Designing a nanobody against the sporulation protein YabP

The target, YabP from Bacillaceae: MQFDANGYKNERDRERDHELKLVNRRRMELTGVKDVDSFDTEEFLLQTTLGYLVVRGENLHMKNLNVEEGLLTIQGKIEAFSYIDDHQGNKGKGFLSKIFK

The starting nanobody (VHH): QVQLVESGGGLVQAGGSLRLSCAASGITVRSYAMGWYRQAPGKERELVAGIIGLRASTYYADSVKGRFTISRDNAKNTVYLQMNSLKPEDTAVYYCAARKGRFSEKIYWGQGTQVTVSS

Backbone model:
Amino acid sequence: MQFDANGYKNERDRERDHELKLVNRRRMELTGVKDVDSFDTEEFLLQTTLGYLVVRGENLHMKNLNVEEGLLTIQGKIEAFSYIDDHQGNKGKGFLSKIFK
Amino acid sequence: QVQLVESGGGLVQAGGSLRLSCAASGITVRSYAMGWYRQAPGKERELVAGIIGLRASTYYADSVKGRFTISRDNAKNTVYLQMNSLKPEDTAVYYCAARKGRFSEKIYWGQGTQVTVSS
């Protein structure tokens, strides 16, 4: 990353960075979250700057959601998380058509 | 158990308007991908409009863009389809559908509501 003398540009770049911190499998802190597409106590589907992220677990709840800043904390027992790459069969259809088929 | 109950269908003259409602229970419309599909006799069921995410991103089939508007009321747990400038080719049974994201194989369907547009 090329740094200029203006430190706040690094904060603008951080708005686009996606970070995932998992604490004791009971708290997941995320940046770079573009939206929460769906969620319940067992599964979250997230749009991130690096693609779709599925988080699975038990007793999952949203905390500290700030969609404009791209911040999200999920609490509960986290069992798995997986990124889904979108380069198979869905080119040209756009995000919403894939969700609704 | 998930229930989706559509209402608001009926007979309307071409150029008229209808508002469909989908009352959901067993899920929250805020946390599911919600959509309206329609099926005319002899045709396959087609996606008409969808709404997803906390940002309420929407999708419309080309045939209804500019005429139909999907919305949701999270407090009433209800999804709406405002249908304006109706045409005879909009005649169909309209179904509300709910899906837990693209990776769930389960789609919940309502029973449907008939919309008939006379010329």

Residues are numbered sequentially along each chain, not by an antibody scheme. The site centres on target residues K34 to D40, a strand that offers backbone edges, the aromatic F39 and the acidic D35, D37 and D40. The nanobody's CDR1 and CDR2 loops lie along it, while its framework and neighbouring residues meet the target's hydrophobic C-terminal stretch around I99 and F100. All structures and outcomes here come from computation, judged at the predicted interface, and none is measured. Mutations always refer to the binder.

1. Q: What happens when I52K + R99V changes CDR2 and CDR3 of the starting design? A: Predicted affinity is higher, and both mutations are kept. Binder I52 only packs against target D37 and I99, whereas lysine makes a salt bridge with D37 and touches F100. At binder position 99, valine trades arginine's hydrogen bond to the target I99 backbone for packing on target L96. A positive charge beside an acid and a nonpolar group beside a leucine both make sense, but their contributions cannot be separated.

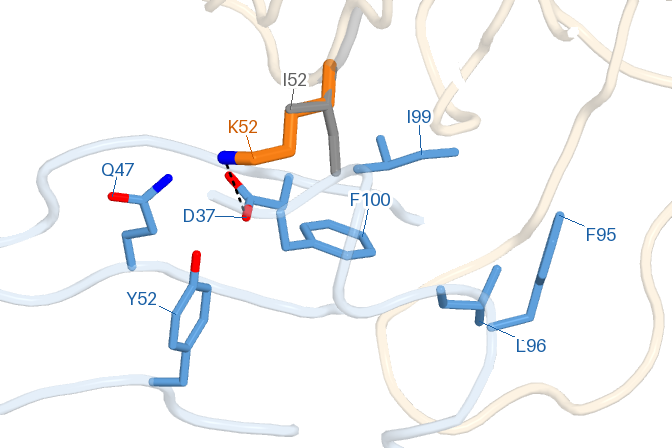
I52K near target D37, I99 and F100, with the old side chain in gray, the new one in orange and target residues in blue. In every panel, a dashed line is a polar contact in that particular model; the discussion ignores those that don't recur across predictions.

2. Q: How does R30Y + Y32R in CDR1 compare with that design? A: The modelled interface improves, and the pair is carried forward. Binder R30 only grazes target F39, but tyrosine packs against it. Binder Y32 has no steady contact, while arginine forms a salt bridge with target D40 and a hydrogen bond to the F39 backbone. Two underused positions gain partners, which probably outweighs a few contacts lost by other binder residues.

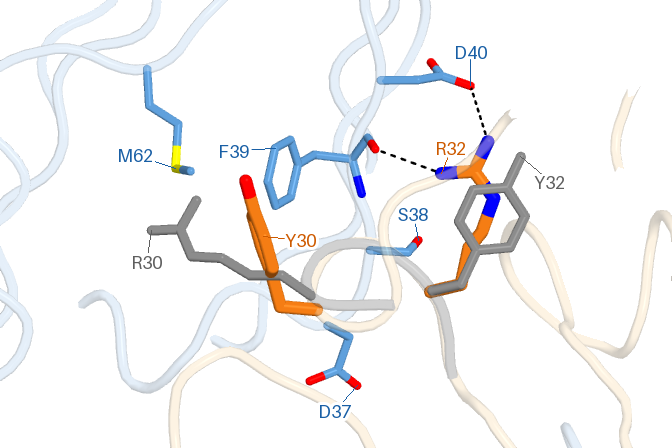
R30Y + Y32R beside target F39 and D40.

3. Q: What does S31L + K52F do, in CDR1 and CDR2? A: The design comes out far behind in the prediction and is discarded. In the best design so far, binder S31 shares a backbone hydrogen bond with target F39, and binder K52 pairs with target D37. The mutant cannot be placed on the target with confidence, so there are no new contacts to read and neither mutation can be singled out.

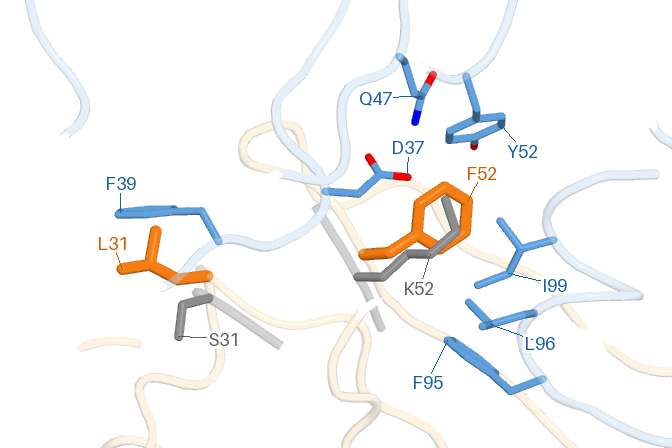
S31L + K52F with target D37, F39 and I99.

4. Q: And R55F + E105D, in CDR2 and CDR3? A: Predicted affinity is lower, so both are dropped. Phenylalanine keeps binder R55's packing on target D35 and V67 but cannot reproduce its hydrogen bonds to the K34 and V67 backbones. It also removes a positive charge near an acid. Binder position 105 has no steady contact either way, making R55F the likelier cause.

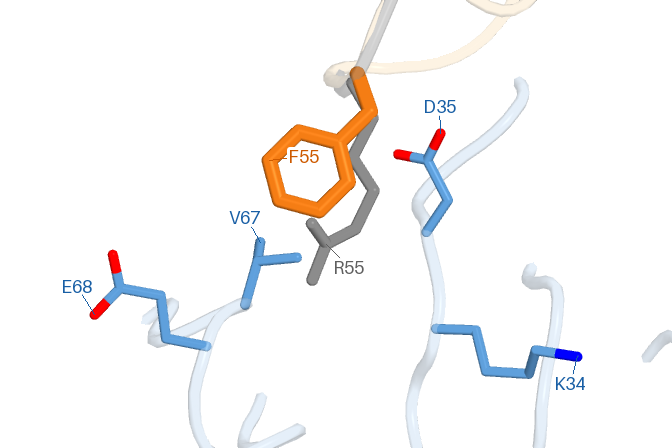
R55F among target K34, D35 and V67.

5. Q: How does CDR2 respond to L54V + Y59T? A: The modelled interface deteriorates, and the pair is set aside. Valine preserves binder L54's backbone bonds to target D35 and V36, but packs on L65 in place of M62. Threonine gives up binder Y59's contact with target L96 and only brushes I99. Both side chains shrink, so poorer hydrophobic packing is a plausible explanation.

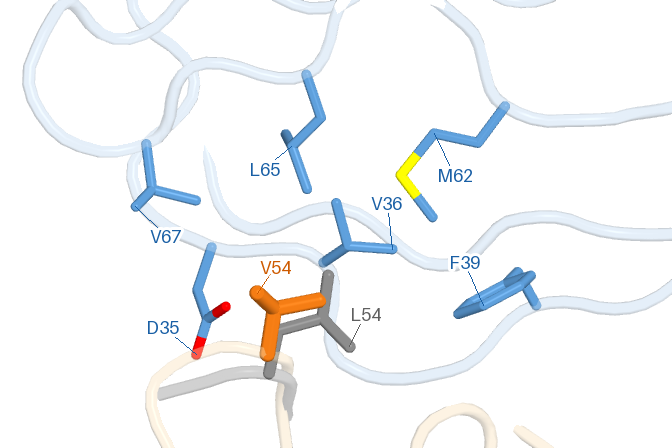
L54V near target V36, M62 and L65.

6. Q: What about S31L by itself? A: It is predicted to be strongly deleterious and is rejected. Leucine still touches target F39, but the backbone hydrogen bond at this position is gone. Binder Y30 and R32 also lose their contacts with F39, suggesting that the bulkier side chain pushes CDR1 away from the strand. This mutation could be enough to explain the poor showing of design 3.

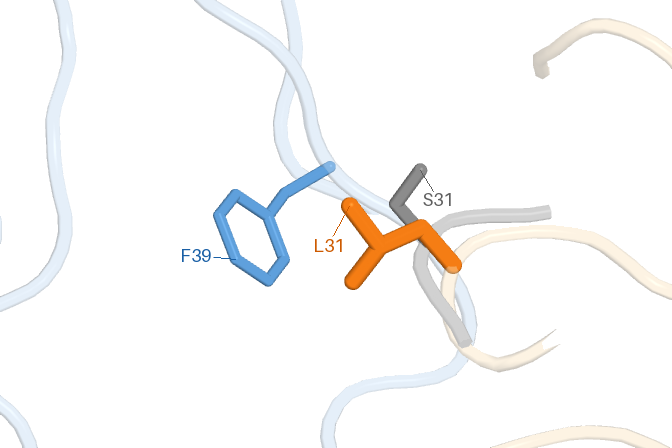
S31L next to target F39.

7. Q: Where does K52V + T58M in CDR2 land? A: The pair is predicted to be neutral, and the best design so far stays unchanged. Valine packs on target D37 and F100 without lysine's salt bridge. Binder position 58 goes from a faint touch on target L96 to no steady contact. The salt bridge is evidently dispensable in this combination, though the contacts do not show what compensates.

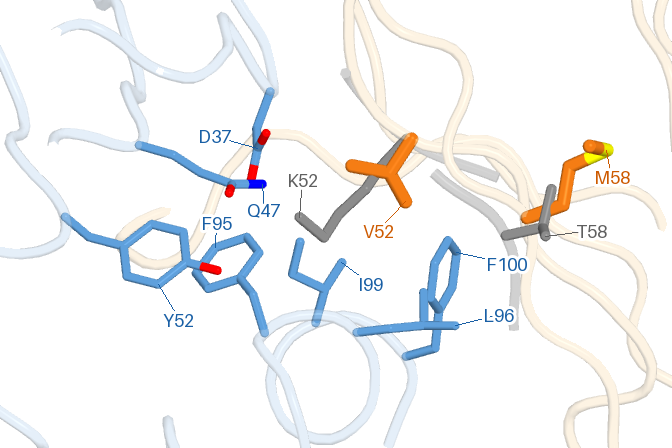
K52V + T58M near target D37, L96 and F100.

8. Q: What follows from G35I, at the end of CDR1? A: This design comes out ahead in the prediction and becomes the best design so far. Glycine hardly reaches target F100, whereas isoleucine packs on target I99, probably filling space against the hydrophobic stretch. The pose shifts: binder Y59 also meets I99, and binder K100 gains a backbone hydrogen bond to target S38. Binder R55 loses its bonds to target K34 and V67, so these are not essential.

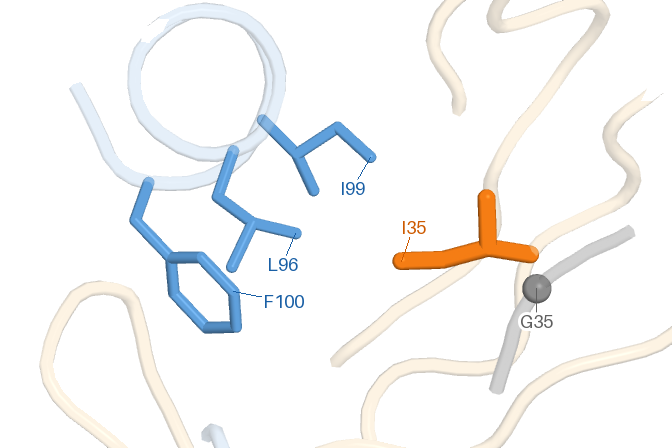
G35I facing target L96, I99 and F100.

9. Q: How does A33Y + G53E fare, in CDR1 and CDR2? A: Predicted affinity is far lower, and neither mutation is kept. Binder A33 packs on target F100, and binder G53 sits lightly against target D35, V36 and D37. The mutant yields no reliable pose. Crowding by tyrosine or repulsion between glutamate and the aspartates could be responsible, but both remain guesses.

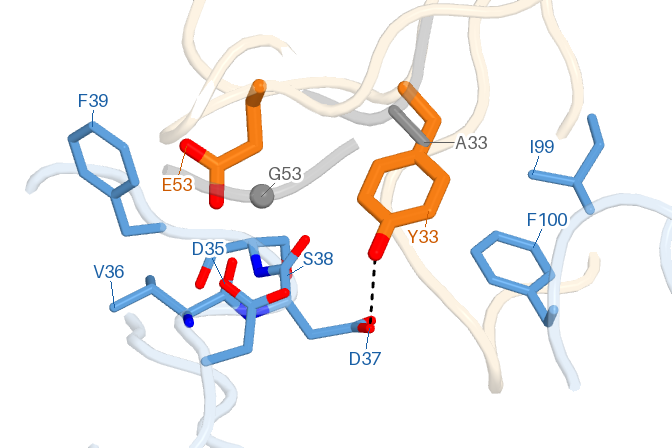
A33Y + G53E with target D35, D37 and F100.

10. Q: What is the effect of K52H? A: The modelled interface deteriorates, so lysine stays. Histidine still packs on target I99 and F100 and adds a hydrogen bond to the I99 backbone, but it leaves D37 altogether. Shorter and mostly uncharged, it may suit that spot less well, although design 7 warns against blaming charge alone.

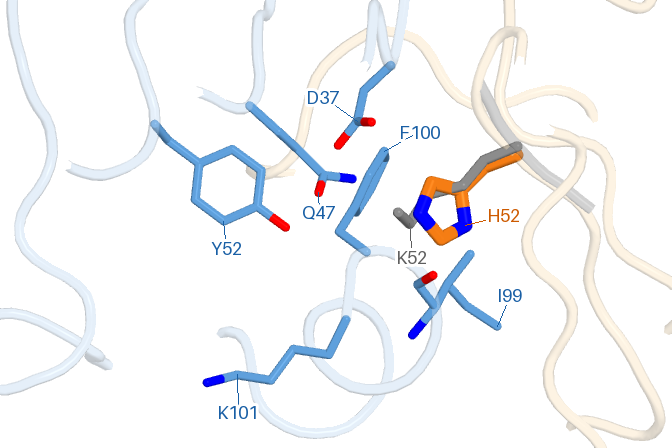
K52H near target D37, I99 and F100.

11. Q: What does S57T do in CDR2? A: Predicted affinity is about the same, and the mutation is not adopted. Serine and threonine both just skim target D35, so the extra methyl group seems to find nothing useful to touch.

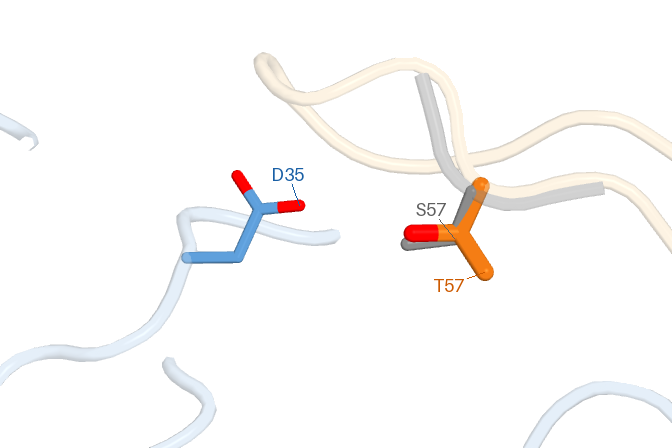
S57T beside target D35.

12. Q: How does R32N + Y59Q compare, across CDR1 and CDR2? A: It comes out behind in the prediction and is dropped. Asparagine loses binder R32's salt bridge with target D40 and its bond to the F39 backbone. Glutamine exchanges binder Y59's packing on target K98 and I99 for contact with F100 and hydrogen bonds to the I99 and F100 backbones. The new bonds apparently do not repay the combined losses.

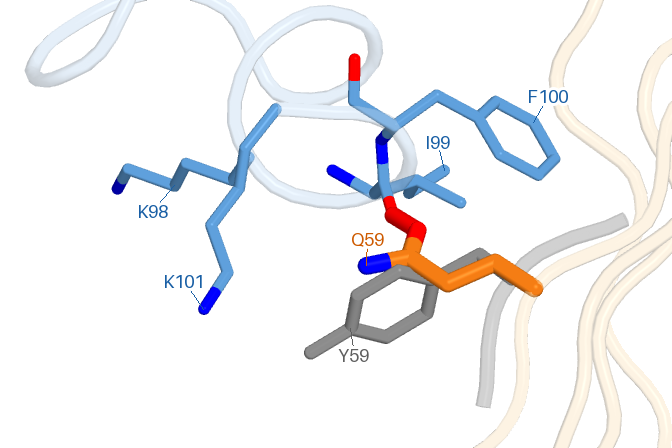
Y59Q near target K98, I99 and F100.

13. Q: What if K52I restores the starting residue? A: The mutation is predicted to be deleterious, and lysine is retained. Isoleucine touches target D37 without a salt bridge and packs on F95 in place of I99 and F100. The pose moves, and binder A33 and Y59 lose their packing on the C-terminal stretch. Since valine is tolerated in design 7, on an earlier background, overall fit probably matters here alongside charge.

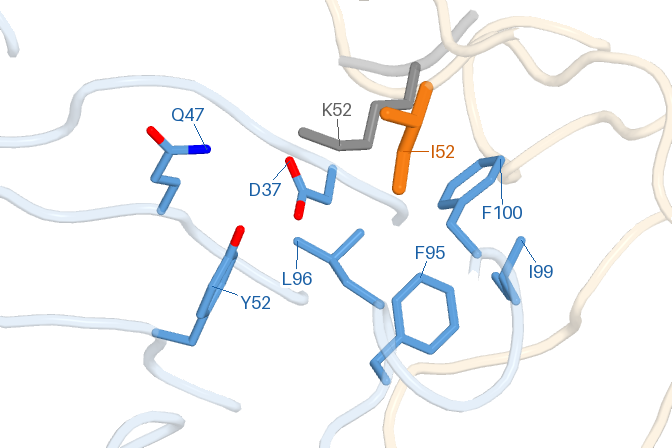
K52I among target D37, F95, I99 and F100.

14. Q: What comes of Y59W + G101A, in CDR2 and CDR3? A: Predicted affinity is lower, and both are left out. Tryptophan keeps tyrosine's contact with target I99 but loses K98. Alanine, like the glycine it replaces, makes only glancing contacts, including one with target F100. The added bulk brings no new packing, and either mutation could carry the cost.

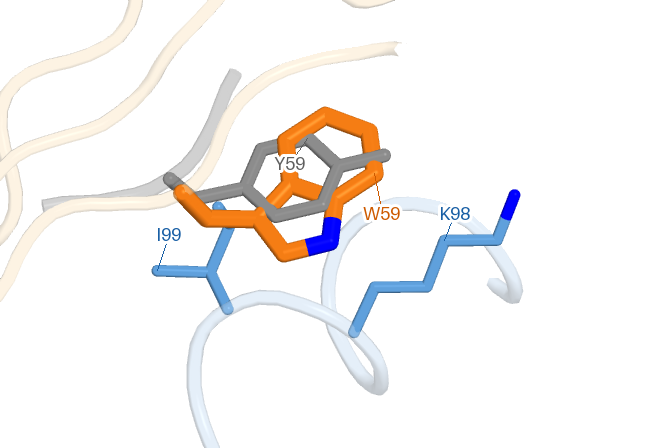
Y59W against target K98 and I99.

15. Q: And G101N alone? A: The design falls behind in the prediction, so glycine remains. Asparagine adds a hydrogen bond to target S38 and packs on S38 and L45, where glycine has only faint contacts. These gains do not explain the result. CDR3 may need glycine's flexibility, which would also fit design 14.

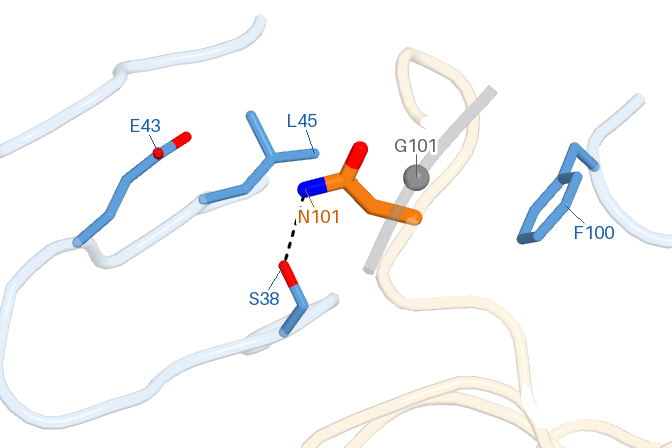
G101N near target S38 and L45.

16. Q: What happens with R32Y + I35G, both starting residues in CDR1? A: The modelled interface deteriorates sharply, and the pair is rejected. Tyrosine only brushes target S38 and D40, losing arginine's salt bridge and its bond to the F39 backbone. Glycine gives up isoleucine's packing on target I99. Contacts with both parts of the site disappear together, which may explain the size of the drop.

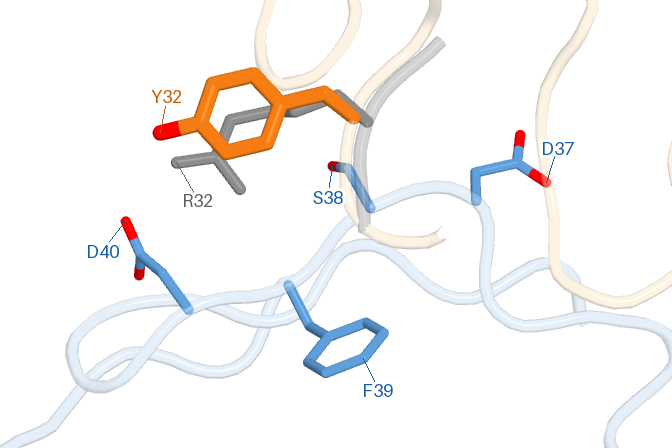
R32Y beside target S38, F39 and D40.

The best overall is design 8, carrying R30Y + Y32R + G35I + I52K + R99V. Its predicted affinity is far higher than the starting design's, and confidence in its modelled interface is moderate.

Its sequence: QVQLVESGGGLVQAGGSLRLSCAASGITVYSRAMIWYRQAPGKERELVAGIKGLRASTYYADSVKGRFTISRDNAKNTVYLQMNSLKPEDTAVYYCAAVKGRFSEKIYWGQGTQVTVSS

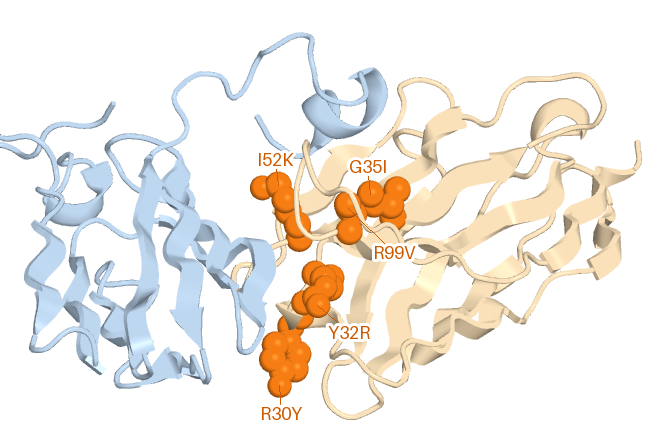
The final complex, with the target in pale blue, the binder in pale orange and side chains that differ from the start as orange spheres.

What does this target want from a binder? Along the acidic strand, the predictions favor positive side chains: binder R32 and K100 pair with target D40, and binder K52 with D37. Lysine beats histidine and isoleucine at position 52, though valine is tolerated in one pairing. Binder S31, L54, R55 and K100 make backbone hydrogen bonds to the strand, while aromatic Y30 packs on target F39. Against target L96, I99 and F100, the predictions favor nonpolar packing from binder A33, I35, Y59 and V99, with the clearest evidence for I35.

The predictions argue against leucine at binder position 31 and against replacing G101. They also discourage enlarging A33 together with adding an acid at 53, and replacing R32, L54, R55 or Y59, although those changes are tested only in pairs. An extra hydrogen bond is no guarantee of a better modelled interface.